A loop tryptophan, flanked by helical methionine and leucine residues, was the most distinctive residue of the site on the target, a bacterial DUF5615 domain-containing protein. All structures and binding outcomes here were predicted rather than measured.

Target sequence: MRVLLDECVPRKLRSELAGHDVKTVAEMDWSGTKNGALLSLAAGAFDVLLTVDQSIPHQQNFQGLDLALVIVRAPSNDINDLRPKMLDVLRVLDTIRPGQVVHVGA

Starting nanobody binder: QLQLVESGGGLVQAGGSMRLSCAASGFVPIPLMGWHRQAPGKQRELVAKIVGDDITYDDSVKGRFTISRDNTKNTVYLQMNSLKVEDTAVYYCAAQIPERYSVDSYWGQGTQVTVSS

Predicted structure:
């Protein structure tokens, strides 16, 4: 899948997403873009936005959007707190479809 | 192929103002347009970008620079006020067009802005 790592996600996390095409918000020159505009840019260009920002589903309607959202719950956004969740993220990526919002680590 | 043409650069005294323009060729809607700059010996850095109604400024230019665009002309503008010597750089217009399964980035050739004390 084409996976976009949200700005708050460490870029080193891409090493845990082998088999996927991973880009960061910074690599796309999308840093500082608000969630509504970010989702508009990402839809169709990426399959999944990977984030720790639990507020996105409350701000945005994913029904009919050509993009899925994976939200990782962890004690922090530090790589050592996120890495243990990534097996579950990989399982979700096998089945997730456009417009879905999935939480990992709740 | 999208082409970006910058204009409006030049020499200006510190405290002065300057307006840059960037015209994009073609009729394709351009979701993201913006400005980057590169000072000698430094990496190219974002100055400002606009996506729909969402505007982002680098902290060093907030309150002094204003980005705007005219979608009927596919043109983006950068109004630069209260210019400082550290604003001296080559200013590049940038555009992005997200495609299905890709994102295409386009850059102008740059325009020199020199701020003298």
């Amino acid at each position: 899948m084409r996976v976009l790592l949200d700005e708050c996600v460490p870029r080193k996390l891409r090493s845990e997403l082998a088999g996927h095409d991973v880009k960061t918000v910074a690599e796309m020159d999308w840093s500082g873009t608000k969630n509504g505009a970010l989702l508009s840019l990402a839809a169709g260009a990426f399959d999944v936005l990977l984030t720790v920002d639990q507020s996105i589903p409350h701000q945005q309607n994913f029904q009919g959007l050509d993009l899925a959202l994976v939200i990782v719950r962890a004690p922090s956004n530090d790589i050592n707190d996120l890495r243990p969740k990534m097996l579950d993220v990989l399982r979700v990526l096998d089945t997730i479809r456009p417009g879905q919002v999935v939480h990992v680590g709740a | 192929q999208l082409q970006l043409v910058e204009s409006g650069g030049g020499l200006v005294q510190a405290g002065g103002s300057m307006r840059l323009s960037c015209a994009a060729s073609g009729f394709v809607p351009i979701p993201l347009m913006g400005w980057h700059r590169q000072a000698p010996g430094k990496q190219r850095e974002l100055v400002a970008k606009i996506v729909g109604d969402d505007i982002t400024y680098d902290d060093s230019v907030k309150g002094r620079f204003t980005i705007s665009r005219d979608n009927t002309k596919n043109t983006v503008y950068l109004q630069m006020n209260s210019l400082k010597v550290e604003d001296t750089a080559v200013y590049y217009c940038a555009a992005q067009i997200p495609e299905r399964y890709s994102v295409d980035s386009y850059w102008g050739q740059g325009t020199q802005v020199t701020v003298s004390s």

Residues are numbered sequentially along each chain, not by an antibody scheme. Each round edited the template, the best binder so far.

## Round 1: K49V/V51M

In CDR2, Lys49 lay against target Trp30 and hydrogen-bonded to Thr33 and the Ser31 backbone, while Val51 touched target Ala37 and Leu41. K49V/V51M worsened predicted binding. No reliable pose emerged; lost hydrogen bonds or crowding by methionine may have contributed.

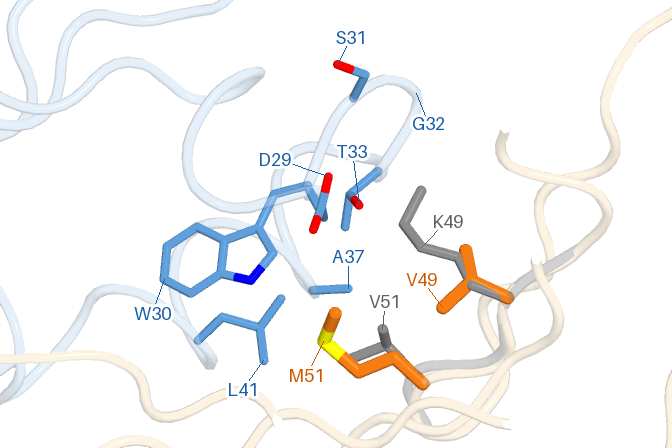
K49V/V51M laid onto the template's pose near target Trp30, Thr33 and Leu41, with old side chains gray, new ones orange and target residues blue. Throughout, dashed lines are the polar contacts of just the one model drawn; the text follows the consensus of the predictions, so the two can differ.

## Round 2: V51F/Y101D

Val51 sat against the target's helical Ala37 and Leu41, and Tyr101 in CDR3 against target Arg2. After V51F/Y101D, predicted affinity was lower. The binder's placement was uncertain, but phenylalanine was plausibly too bulky beside the helix.

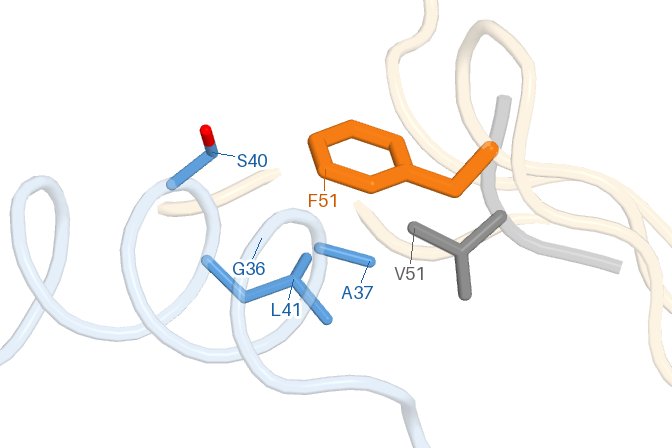
V51F beside target Ala37, Ser40 and Leu41.

## Round 3: E99I/Y101K

In CDR3, Glu99 grazed target Ala45, and Tyr101 rested on target Arg2. The computed call for E99I/Y101K was far better, and this variant became the template.

Ile99 only brushed target Gly44. Lys101, however, formed a salt bridge with target Asp66, lay along Ala45 and Phe46, and hydrogen-bonded to Arg2 and the backbones of Ala43, Gly44, Phe46 and Asp66. Binder Pro98 also settled against target Leu41 and Gly44, and binder Asp54 against target Thr33. Charge complementarity probably helped, through adding lysine, removing glutamate or both.

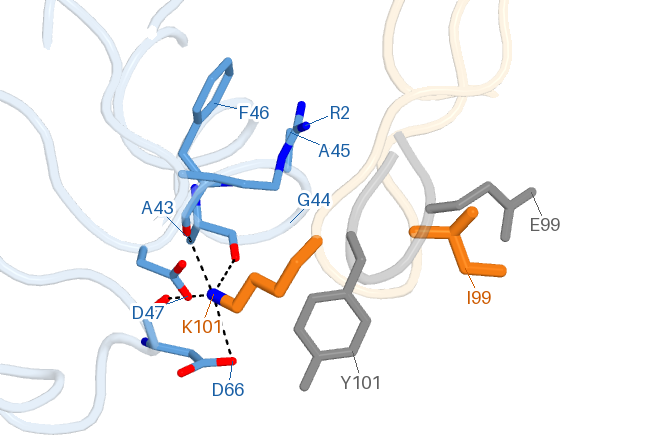
E99I/Y101K with target Arg2, Gly44, Ala45, Phe46 and Asp66.

## Round 4: V51T/D54P

Val51 met target Ala37 and Leu41; Asp54, also in CDR2, touched target Thr33, Lys34 and Ala37 and hydrogen-bonded to the Lys34 backbone. V51T/D54P greatly worsened modelled binding, leaving no dependable pose. Threonine may have been too polar for this patch, or proline may have distorted the loop.

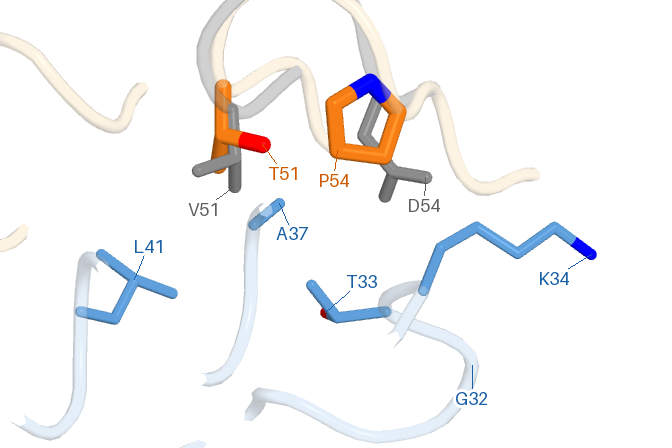
V51T/D54P laid onto the template's pose near target Lys34, Ala37 and Leu41.

## Round 5: L32F/V51L

Leu32 in CDR1 and Val51 both leaned on target Leu41. After L32F/V51L, expected affinity was much lower. The complex could not be modelled with confidence; enlarging both side chains together perhaps overfilled their shared space.

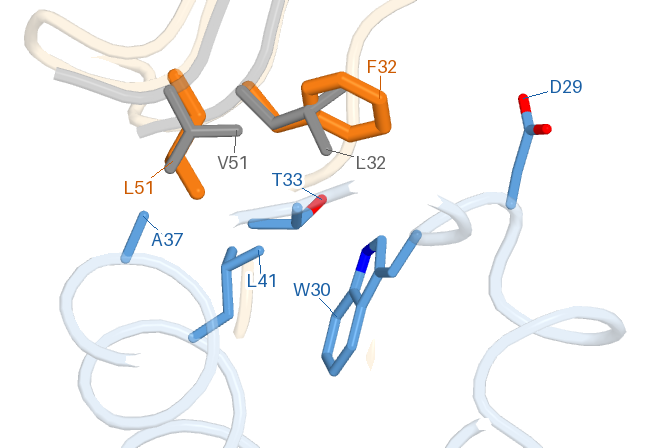
L32F/V51L with target Trp30, Ala37 and Leu41.

## Round 6: L32Q/Q96W

Leu32 touched target Leu41, while Gln96 in CDR3 hydrogen-bonded to target Trp30 and the Met28 backbone. The prediction for L32Q/Q96W was far worse, with no trustworthy pose. A polar group at a hydrophobic contact and a bulky ring replacing a hydrogen-bonding amide were both possible causes.

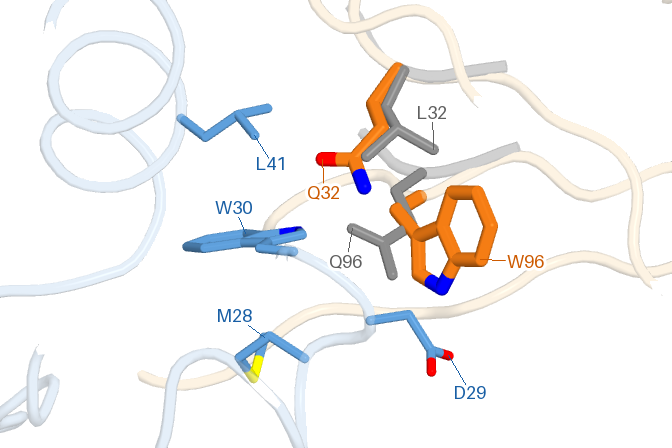
L32Q/Q96W laid onto the template's pose near target Met28, Trp30 and Leu41.

## Round 7: I99V/S102E

In CDR3, Ile99 skimmed target Gly44, and Ser102 lightly touched target Arg2, Gly44 and Ala45. I99V/S102E weakened predicted binding. The same marginal contacts persisted and did not explain the decline, although added negative charge might have been unfavorable on a loop approaching target Asp66.

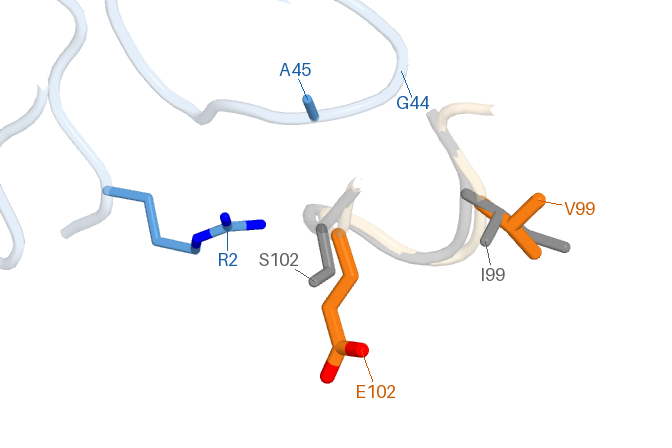
I99V/S102E beside target Arg2, Gly44 and Ala45.

## Round 8: P31I/S102Y

Pro31 in CDR1 just reached target Leu41, and Ser102 bordered target Arg2, Gly44 and Ala45. After P31I/S102Y, computed affinity was far lower and the pose unresolved. Such faint contacts offered little explanation; proline may have mattered for the shape of CDR1.

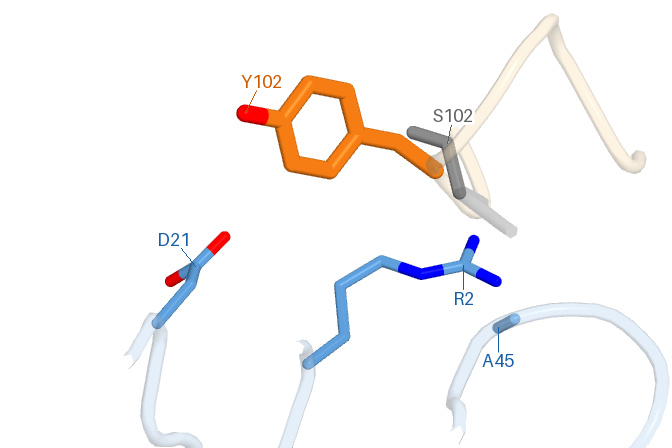
S102Y near target Arg2, Asp21 and Ala45.

## Round 9: P31L/T56R

Pro31 grazed target Leu41, while Thr56 in CDR2 lay on target Gly32 and hydrogen-bonded to its backbone. P31L/T56R was predicted to be far worse. No convincing pose was found, possibly because CDR1 lost rigidity or arginine fitted poorly in threonine's place.

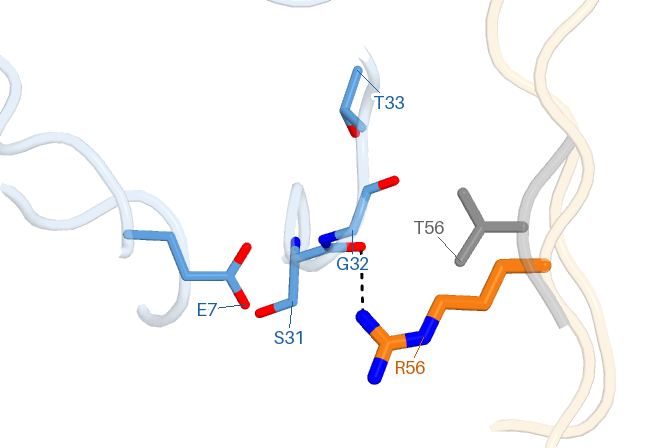
T56R near target Ser31, Gly32 and Thr33.

## Round 10: K49E/Q96V

Lys49 and Gln96 both engaged target Trp30 and hydrogen-bonded to the nearby target backbone. K49E/Q96V sharply worsened expected binding, and the binder could not be placed reliably. Valine could not supply glutamine's side-chain hydrogen bonds, and glutamate may have been repelled by target Asp29.

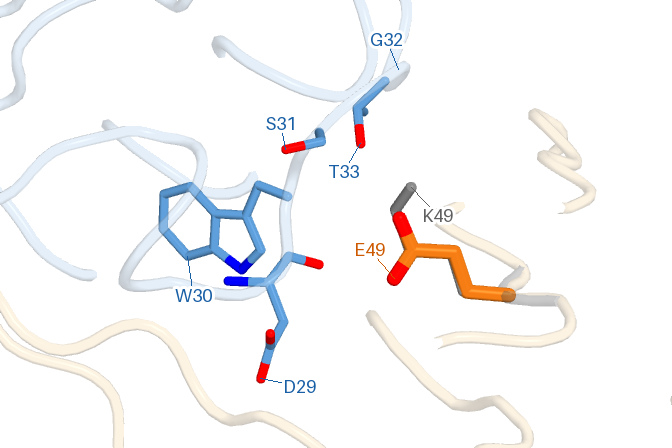
K49E laid onto the template's pose near target Asp29, Trp30 and Thr33.

## Round 11: L32F/K49S

Leu32 contacted target Leu41, and Lys49 engaged target Trp30, Ser31 and Thr33. After L32F/K49S, predicted affinity was about the same, and the template was retained.

Ser49 made no persistent contact, but Phe32 lay against target Asp29 and Trp30, and binder His36 gained a hydrogen bond to Asp29. Binder Thr56 lost its hydrogen bond to target Gly32, and binder Val103 its contact with Trp30. The new contacts apparently offset the losses, perhaps because serine made room for the ring.

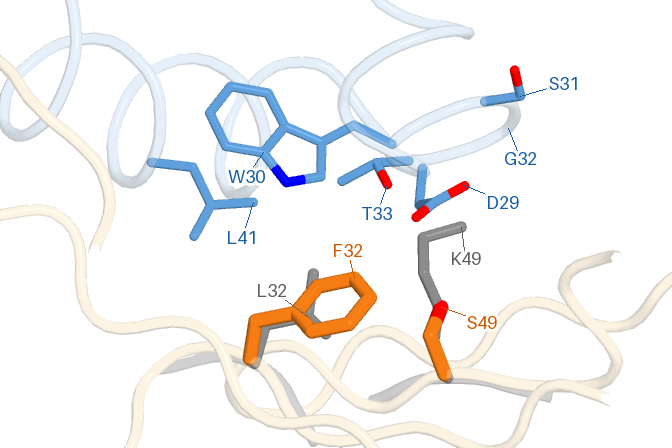
L32F/K49S with target Asp29, Trp30 and Leu41.

## Round 12: I99R/S102R

Ile99 made glancing contact with target Gly44, as did Ser102 with target Arg2, Gly44 and Ala45. The computed call for I99R/S102R was far better, and both edits joined the template.

Arg99 formed a backbone-to-backbone hydrogen bond with target Ala45, while Arg102 stayed peripheral. The binder's unedited Arg100 now made the salt bridge with target Asp66, and its Pro98 and Lys101 shed some contacts. The gain probably reflected a repositioned, more positive CDR3.

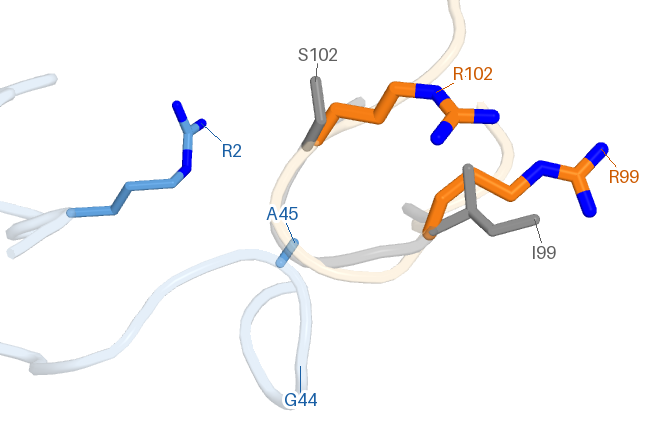
I99R/S102R beside target Arg2, Gly44 and Ala45.

## Round 13: K101E/R102Y

Lys101 now rested on target Arg2 and shared a backbone hydrogen bond with Gly44; Arg102 brushed target Arg2 and Ala45. K101E/R102Y greatly weakened modelled binding. Both replacements kept those contacts, suggesting that the cost lay instead in CDR3's reduced positive charge.

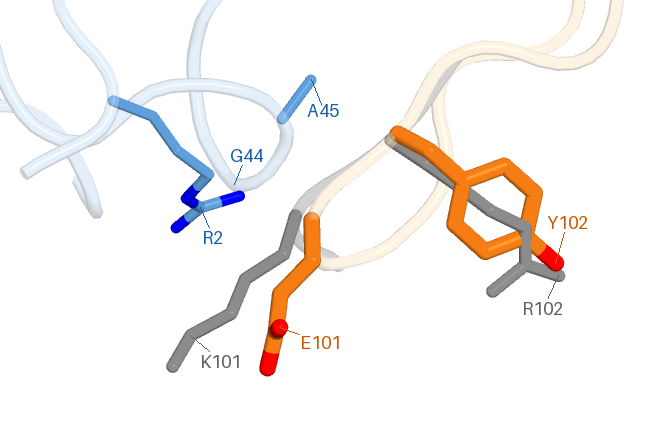
K101E/R102Y beside target Arg2, Gly44 and Ala45.

## Round 14: P31D/G52E

Pro31 skimmed target Leu41, and Gly52 in CDR2 had no consistent partner. After P31D/G52E, predicted affinity was much lower, with no settled pose. Replacing proline and glycine may have altered the loops, or brought acidic groups too near a hydrophobic surface.

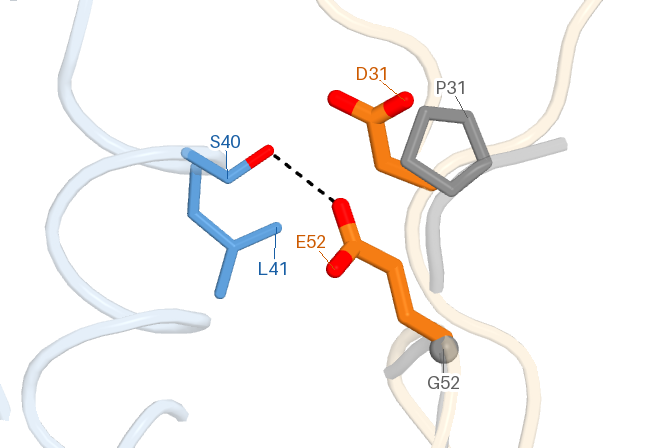
P31D/G52E near target Ser40 and Leu41.

## Round 15: T56R/P98I

Thr56 lay against target Gly32, and Pro98 in CDR3 against target Leu41. The prediction for T56R/P98I was far worse.

Arg56 touched target Ser31 and hydrogen-bonded to its backbone, while Ile98 covered target Leu41, Gly44 and Ala45. Binder Lys49 and Lys101 gained hydrogen bonds to the target backbone. However, Lys49 lost its hold on target Trp30 and Thr33, and binder Leu32 on target Leu41. These central losses seemingly outweighed the additions.

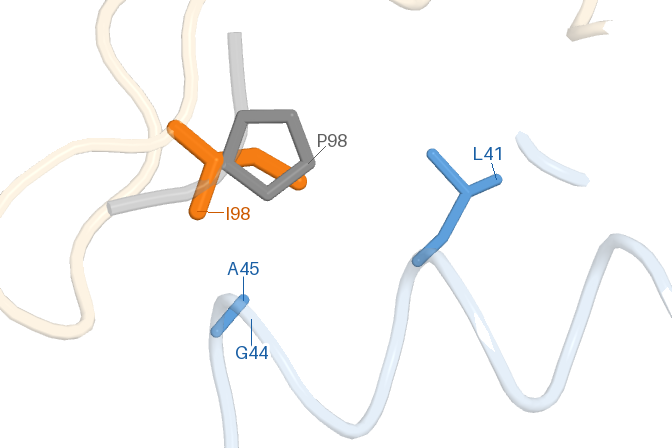
P98I with target Leu41, Gly44 and Ala45.

## Round 16: D54W/K101Y

Asp54 fitted against target Thr33, Lys34 and Ala37, and Lys101 engaged target Arg2 and Gly44. D54W/K101Y severely worsened predicted binding and left the pose in doubt. Tryptophan may have disrupted the hydrogen bond to Lys34's backbone, while tyrosine removed a positive charge from CDR3.

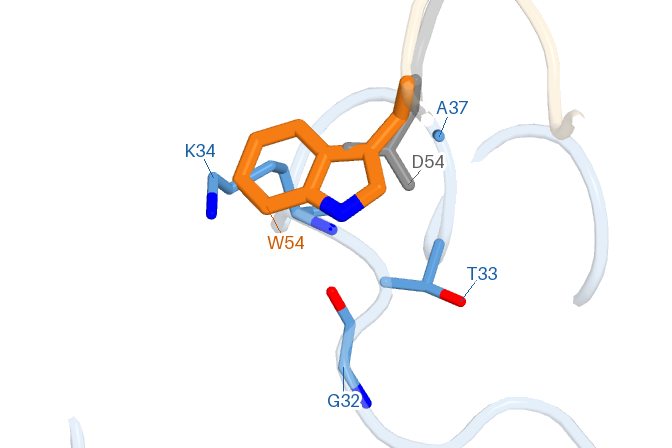
D54W laid onto the template's pose near target Thr33, Lys34 and Ala37.

## The resulting design

The best design came from round 12 and differed from the start by E99R/Y101K/S102R. Its predicted binding was far better than the start's, and its interface was confidently modelled.

Final sequence: QLQLVESGGGLVQAGGSMRLSCAASGFVPIPLMGWHRQAPGKQRELVAKIVGDDITYDDSVKGRFTISRDNTKNTVYLQMNSLKVEDTAVYYCAAQIPRRKRVDSYWGQGTQVTVSS

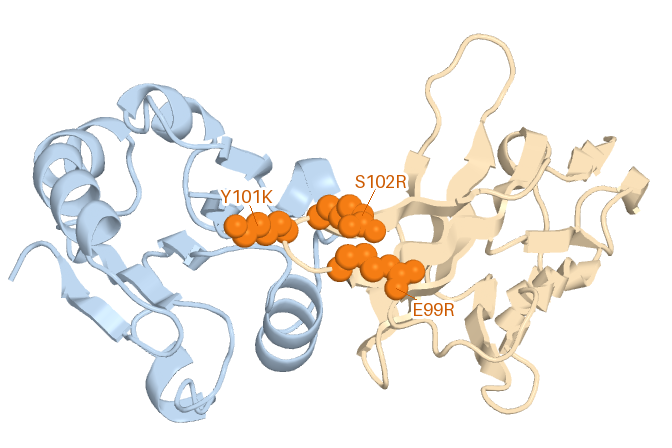
The final complex, with the target pale blue, the binder pale orange and the E99R/Y101K/S102R side chains as orange spheres.

Because edits came in pairs, preferences at single positions remained inferences. Around target Trp30, the predictions favored hydrogen-bonding Lys49 and Gln96 and hydrophobic Val103 on the binder, with Phe32 plus Ser49 a comparable alternative. Target Leu41 suited the binder's nonpolar Leu32, Val51 and Pro98, and the target loop from Gly32 to Lys34 suited its short, polar Asp54 and Thr56.

The predictions disfavored replacing binder Pro31, making position 51 larger or polar, and adding bulk at 54 or 56. Most clearly, they favored basic side chains, and no acidic ones, at binder positions 99 to 102, where CDR3 bonded to the backbone of target Gly44 and Ala45 and paired with Asp66.